# Reshaping a minibinder against a family 25 glycosyl transferase

Our target is a family 25 glycosyl transferase from Pseudomonadota.

Target sequence: MGFSIYYTAKRDTPLTPIESQRIDAIAQSFDVIADIERYAHTGKGLNWESFTRYEASRLTGAGVFSGATALPDNKPFAMHKGARHWIGCLNRIHREVLADAKWSVQIEDDALLWDDKHGWHDNASSGLAALWLGCLLSSRFRLFTRSA

Starting minibinder: MVESLPLAKKTFESNGVSIVFLLYRREGELRVLIRAGNPPDGKYEIFKIKNKEDIEKLIEKKEKLIKEYEEKGYDVAELKENAREIIEEVRKLA

Predicted starting complex, target first:
Amino acid sequence: MGFSIYYTAKRDTPLTPIESQRIDAIAQSFDVIADIERYAHTGKGLNWESFTRYEASRLTGAGVFSGATALPDNKPFAMHKGARHWIGCLNRIHREVLADAKWSVQIEDDALLWDDKHGWHDNASSGLAALWLGCLLSSRFRLFTRSA
Amino acid sequence: MVESLPLAKKTFESNGVSIVFLLYRREGELRVLIRAGNPPDGKYEIFKIKNKEDIEKLIEKKEKLIKEYEEKGYDVAELKENAREIIEEVRKLA
């Protein structure tokens, strides 16, 4: 079972065409299509998924931007690297286009918090800190949990 | 200019299996990537779409894939719809 990052931004006014184009331009600067093709051809690298931006027909209520993107998970630290990558993308969208929106960003059931200086980050009381530590120590977890 | 964002993405998930259709442009060329299996593993195929014969090969692949999973006992209704929508988009863009 894989992990995904989920994001929604809400506000009372729809996106302008310029705002929508800016969102796409930012997402494009984080694109991973070349990495996906490399993995498909060679098996090398991370098993990236393409960034997902839901079409307007899929948005509900006051939502103006939403999506969900699976994190790579085929190597130690893959989920952490994927999360950092897409958080970077979402930080830019928040700061540059949708700073006035009400946001929700979460990895599975664990909500991220917004900080103007650091961007989206995990709450120390959430399960994400333990998850990241587990990803960091994945081979060491096998040593701890394996009996000889 | 090469467009890196996907033009469409359709995902079917059931019982730990994922089948993704990804429609995109790379180096000016329209392409469809199909990934089928248990994430992060899976079989990848990339179809470069230049003409109607390439579309027919894609249709043959989707039919084979749908039949394969139907024979494995999956409910393929959503998979069929995903494939139909991808082919429809390919025809619009090709």

Every structure and every effect on binding here comes from a prediction model, so take them as plausible estimates that have not been measured.

## The first two strands and the loop before them

We begin with p.Thr11Lys, on the binder's first strand, where the threonine has no lasting contact with the target. When this mutation enters the starting design, predicted binding improves. Lys11 forms a salt bridge with target Glu49, which already pairs with binder Lys9 and Arg35, so more positive charge probably suits this acidic spot. The variant becomes the parent sequence, the one we build on.

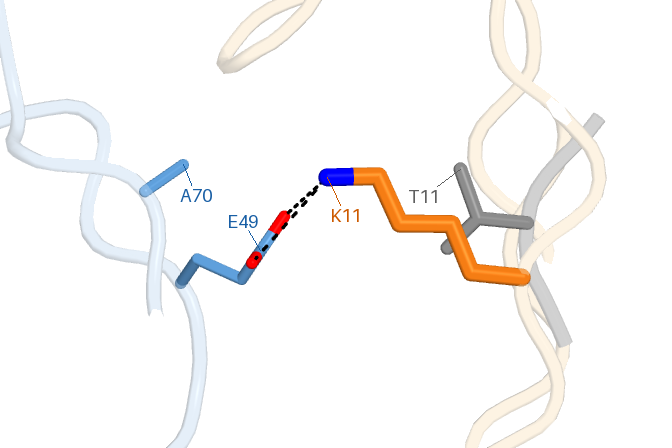
The p.Thr11Lys site with target Glu49 and Ala70, showing the old side chain in gray, the new one in orange and target residues in blue. In every panel, a dashed line is a polar contact in that particular model; the text counts only contacts that most of the models share.

Now take p.Glu3Gln, in the loop before that strand, where the glutamate has no regular partner on the target. The prediction: binding level with the parent sequence. Gln3 only grazes target Gln28, apparently too little to matter, and we keep Glu3.

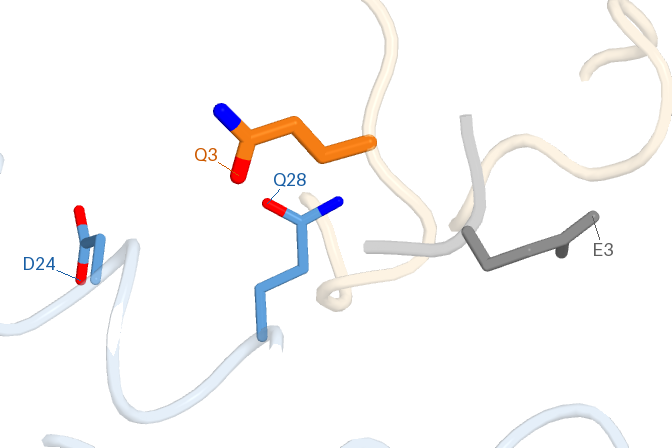
The p.Glu3Gln site with target Asp24 and Gln28, the old binder overlaid on the new pose.

Next comes a pair, p.Ser4Glu and p.Leu22Gly. Binder Ser4, on the first strand, rests against target Gln28, and Leu22, on the second, against target Ser50. In this variant, the modelled interaction is greatly weakened. The binder shifts, with Glu4 against target Met1 and Gly22 just brushing target Phe3, and binder Lys9, Lys10 and Lys11 all lose polar contacts. Glycine removes a hydrophobic side chain and tends to loosen a strand, which could explain this, but we cannot separate the two mutations.

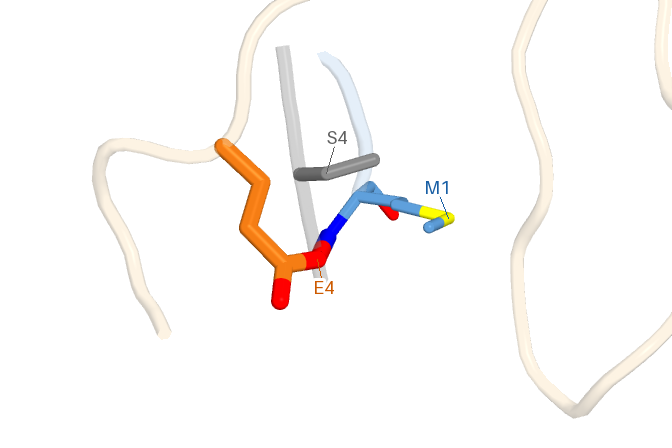
The p.Ser4Glu site with target Met1, the old binder overlaid on the new pose.

What about p.Tyr24Gln? This second-strand tyrosine lies against Ile33 and Glu37 of a target helix and hydrogen-bonds to that glutamate. The variant is predicted to be a severely compromised binder. It cannot be placed reliably on the target, so we have no new contacts to read. Glutamine can still hydrogen-bond, which suggests that what it lacks is the ring's reach and broad surface.

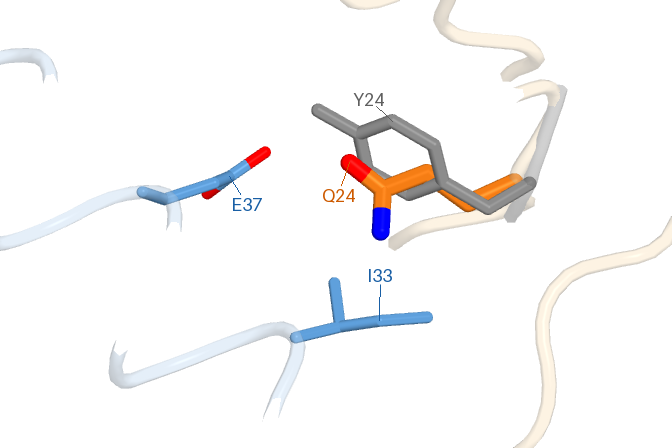
The p.Tyr24Gln site with target Ile33 and Glu37, the variant overlaid on the earlier design's pose.

Consider p.Leu5Lys together with p.Glu71Asp. Binder Leu5, on the first strand, touches target Asp24 and Ala27, while Glu71, in the binder's first helix, makes no consistent contact. When both go into the parent sequence, computed binding improves. Lys5 lies against target Gln28, and Asp71 remains without a partner. Lysine may suit this polar edge better than leucine, though neither mutation is tested alone. We carry both forward, in a model that also brings binder Glu85 near the like charge of target Glu55.

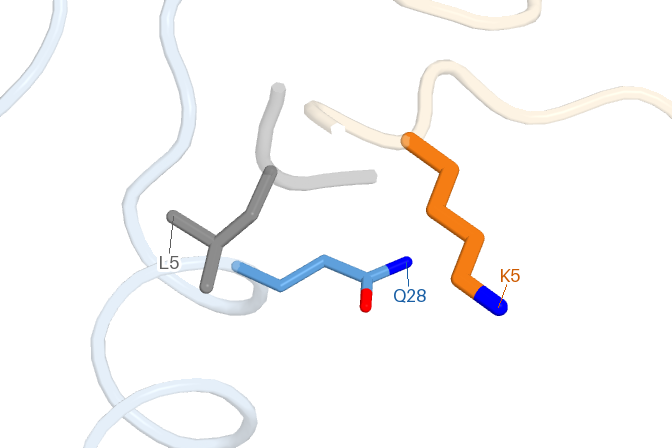
The p.Leu5Lys site with target Gln28, the old binder overlaid on the new pose.

We return to the second strand with p.Leu22Met, where the leucine now contacts target Ile33 and Ser50. The prediction: binding far below the parent sequence. Met22 only skims target Ile36 and Ser50, and the binder settles differently. Methionine is hydrophobic too, so the likely requirement is leucine's compact, branched shape, which glycine also lacks.

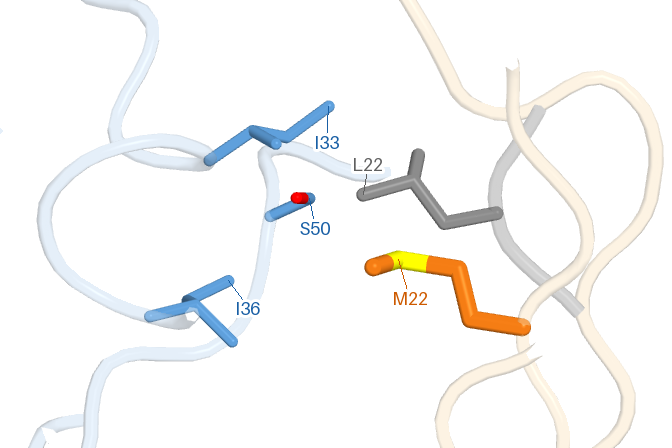
The p.Leu22Met site with target Ile33, Ile36 and Ser50.

## Charged contacts across the sheet and second helix

Here we combine p.Lys9Met and p.Tyr44Trp. On the binder's first strand, Lys9 makes a salt bridge with target Glu49 and hydrogen bonds to target Thr52 and the backbone of Ser50. On the fourth strand, Tyr44 leans on target Tyr39 and Ala40. In this variant, the predicted interaction is much weaker. The binder moves and Met9 holds none of the lysine's contacts, while Trp44 keeps the tyrosine's neighbours. That points toward the lost lysine, although the larger ring may contribute.

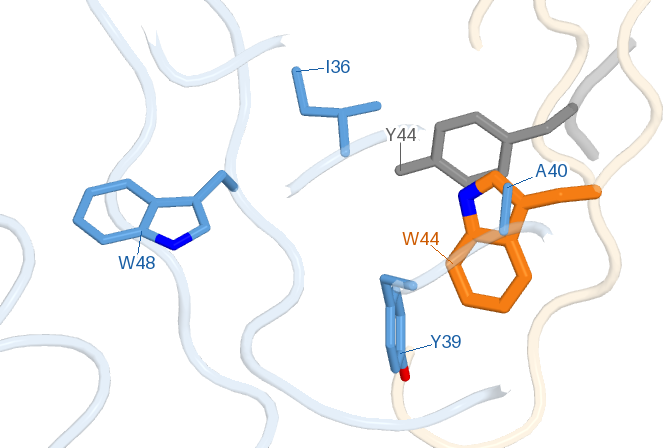
The p.Tyr44Trp site with target Ile36, Tyr39, Ala40 and Trp48.

On the third strand, p.Arg31Thr replaces an arginine that forms a salt bridge with target Glu37. In the model, this variant binds about as well as the parent sequence. Thr31 hardly reaches Glu37, and binder Ile46 trades that residue for target His41. The bridge seems dispensable, perhaps because binder Tyr24 and Arg26 also engage the glutamate. With no clear gain, Arg31 stays.

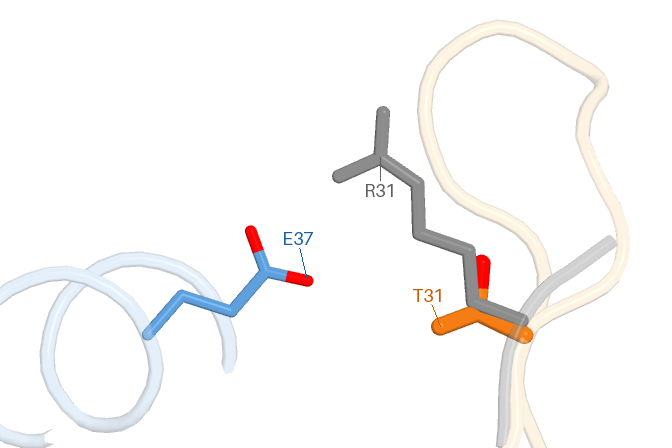
The p.Arg31Thr site with target Glu37.

Now a charge reversal, p.Glu85Arg, in the binder's second helix, where the glutamate sits near target Glu55. When we introduce it, predicted binding holds steady. Arg85 does turn the like-charge pairing into a salt bridge, but the pair may be so exposed to water that neither arrangement counts for much. We do not carry it forward.

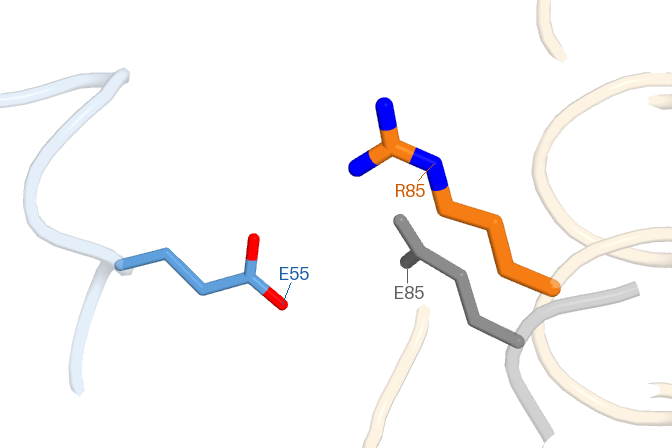
The p.Glu85Arg site with target Glu55.

Back on the third strand, p.Arg31Tyr puts a ring in place of the arginine paired with target Glu37. The computed result: binding down against the parent sequence. Tyr31 finds no stable partner, binder Asp41 loses its hydrogen bond to target Tyr39, and binder Pro40 moves from target Asp73 to Asn74. Since threonine gives up the same salt bridge without evident cost, the bulky ring is the likelier problem.

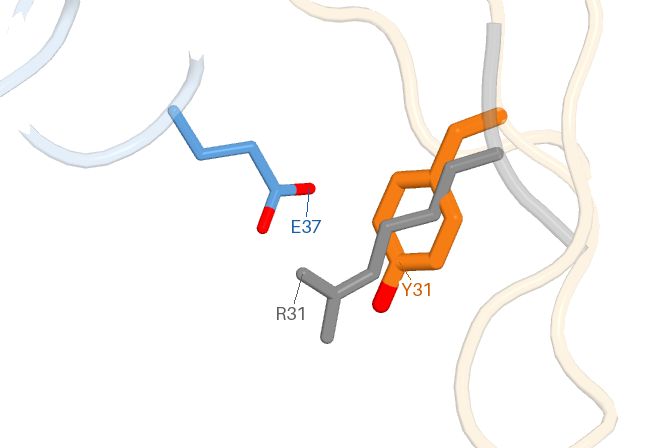
The p.Arg31Tyr site with target Glu37.

## The fourth strand and the loop leading into it

With p.Pro40Leu we change a loop proline that sits against target Asn47 and Asp73. In this variant, the modelled interaction is preserved. Leu40 contacts target Asp73 and Asn74, and the bond from binder Asp41 to target Tyr39 disappears. The new contact may offset the losses, and the parent sequence keeps its proline.

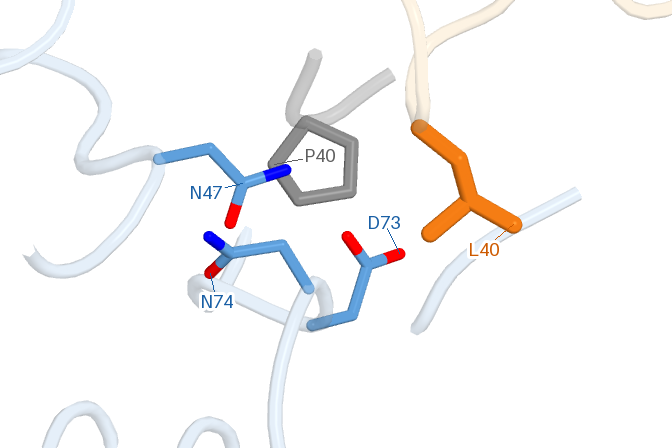
The p.Pro40Leu site with target Asn47, Asp73 and Asn74, the old binder overlaid on the new pose.

Next door, p.Asp41Ile replaces the aspartate that both touches and hydrogen-bonds to target Tyr39. This variant is predicted to be a poorer binder. Ile41 makes no persistent contact. The missing bond may contribute, but p.Pro40Leu loses it with little effect, so a small polar side chain may also simply suit this loop better than a branched, oily one.

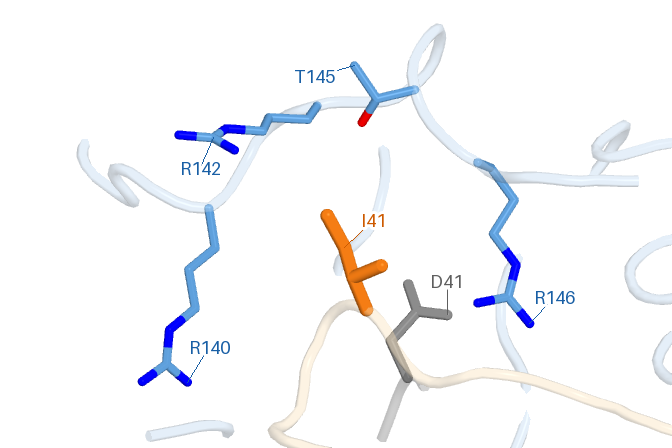
The p.Asp41Ile site with target Arg140, Arg142, Thr145 and Arg146, the old binder overlaid on the new pose.

Then p.Tyr44His changes the fourth-strand ring resting on target Tyr39 and Ala40. When it enters the parent sequence, expected binding declines. His44 keeps both neighbours, yet binder Leu22 loses touch with target Ser50, and binder Asp41 loses its bond to target Tyr39. Tyrosine's size may help seat the surrounding residues, an idea that also fits the variant containing tryptophan.

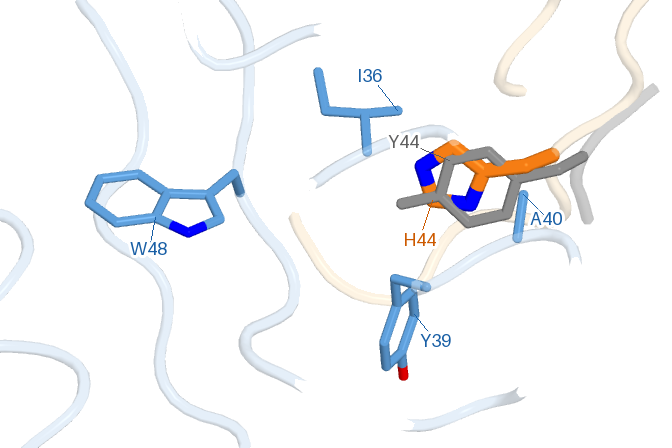
The p.Tyr44His site with target Ile36, Tyr39, Ala40 and Trp48.

## Between the target's helix and its Ser50 loop

Look at p.Pro6Gln, on the first strand, where the proline lies against target Gln28 and Ile33. The prediction: binding up relative to the parent sequence. Gln6 hydrogen-bonds to target Ser50 and the backbone of target Phe51. Its amide offers bonds that proline's ring cannot, and removing a proline may also let the strand lie more naturally. This mutation joins the parent sequence.

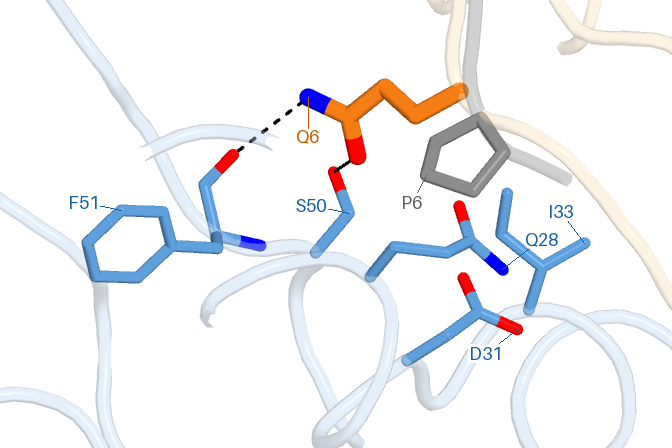
The p.Pro6Gln site with target Gln28, Asp31, Ile33, Ser50 and Phe51.

On the third strand, p.Leu33Asn replaces a binder leucine that only brushes target Ile36. In this variant, the computed interaction is weakened. Asn33 makes the same glancing contact, so that does not explain the result. Elsewhere, binder Lys9, Leu22 and Pro40 lose some packing while Tyr44 gains contacts, suggesting that the leucine helps position its neighbours. We keep Leu33.

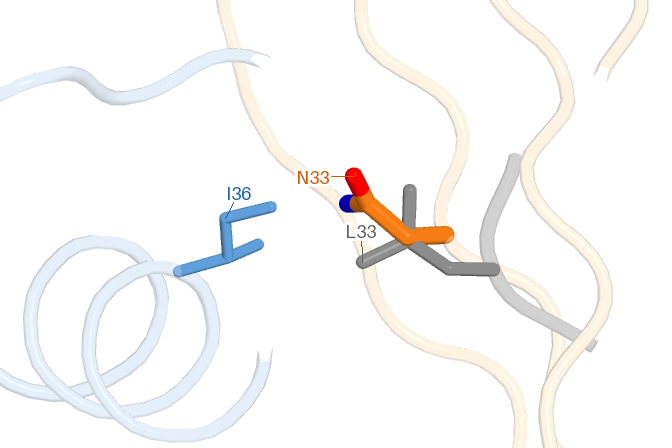
The p.Leu33Asn site with target Ile36.

## The whole interface

The best design carries p.Leu5Lys, p.Pro6Gln, p.Thr11Lys and p.Glu71Asp. It is predicted to bind far better than the starting design, and its interface is modelled with confidence.

Final sequence: MVESKQLAKKKFESNGVSIVFLLYRREGELRVLIRAGNPPDGKYEIFKIKNKEDIEKLIEKKEKLIKEYEDKGYDVAELKENAREIIEEVRKLA

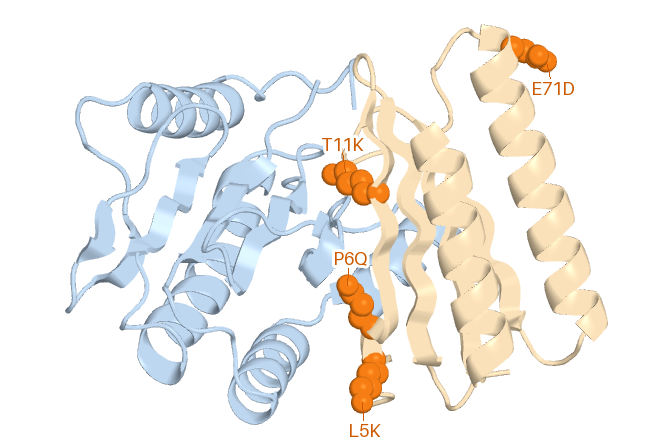
The final complex, with the target in pale blue, the binder in pale orange and side chains that differ from the start as orange spheres.

So what does this target want? Along its loop from Glu49 to Thr52, the predictions favor long polar side chains. Binder Lys9, Lys11 and Arg35 surround target Glu49 with positive charge, while Gln6 and Lys9 hydrogen-bond to the loop's side chains and backbone.

Against the target helix, they favor particular shapes on the binder: a branched leucine at 22 and tyrosines at 24 and 44, supported by a leucine at 33 and an aspartate at 41. Binder Arg26 pairs with target Glu37, though it is never varied, and neither is Arg35.

The predictions argue against swapping those leucines, tyrosines or the aspartate, even for something as similar as methionine at 22, and against tyrosine at 31. Removing Lys9 also looks risky. Binder positions 3, 40 and 85 tolerate the changes tried. And judge each salt bridge by where it sits: adding one to target Glu49 goes with better predicted binding, while adding one to target Glu55 changes little.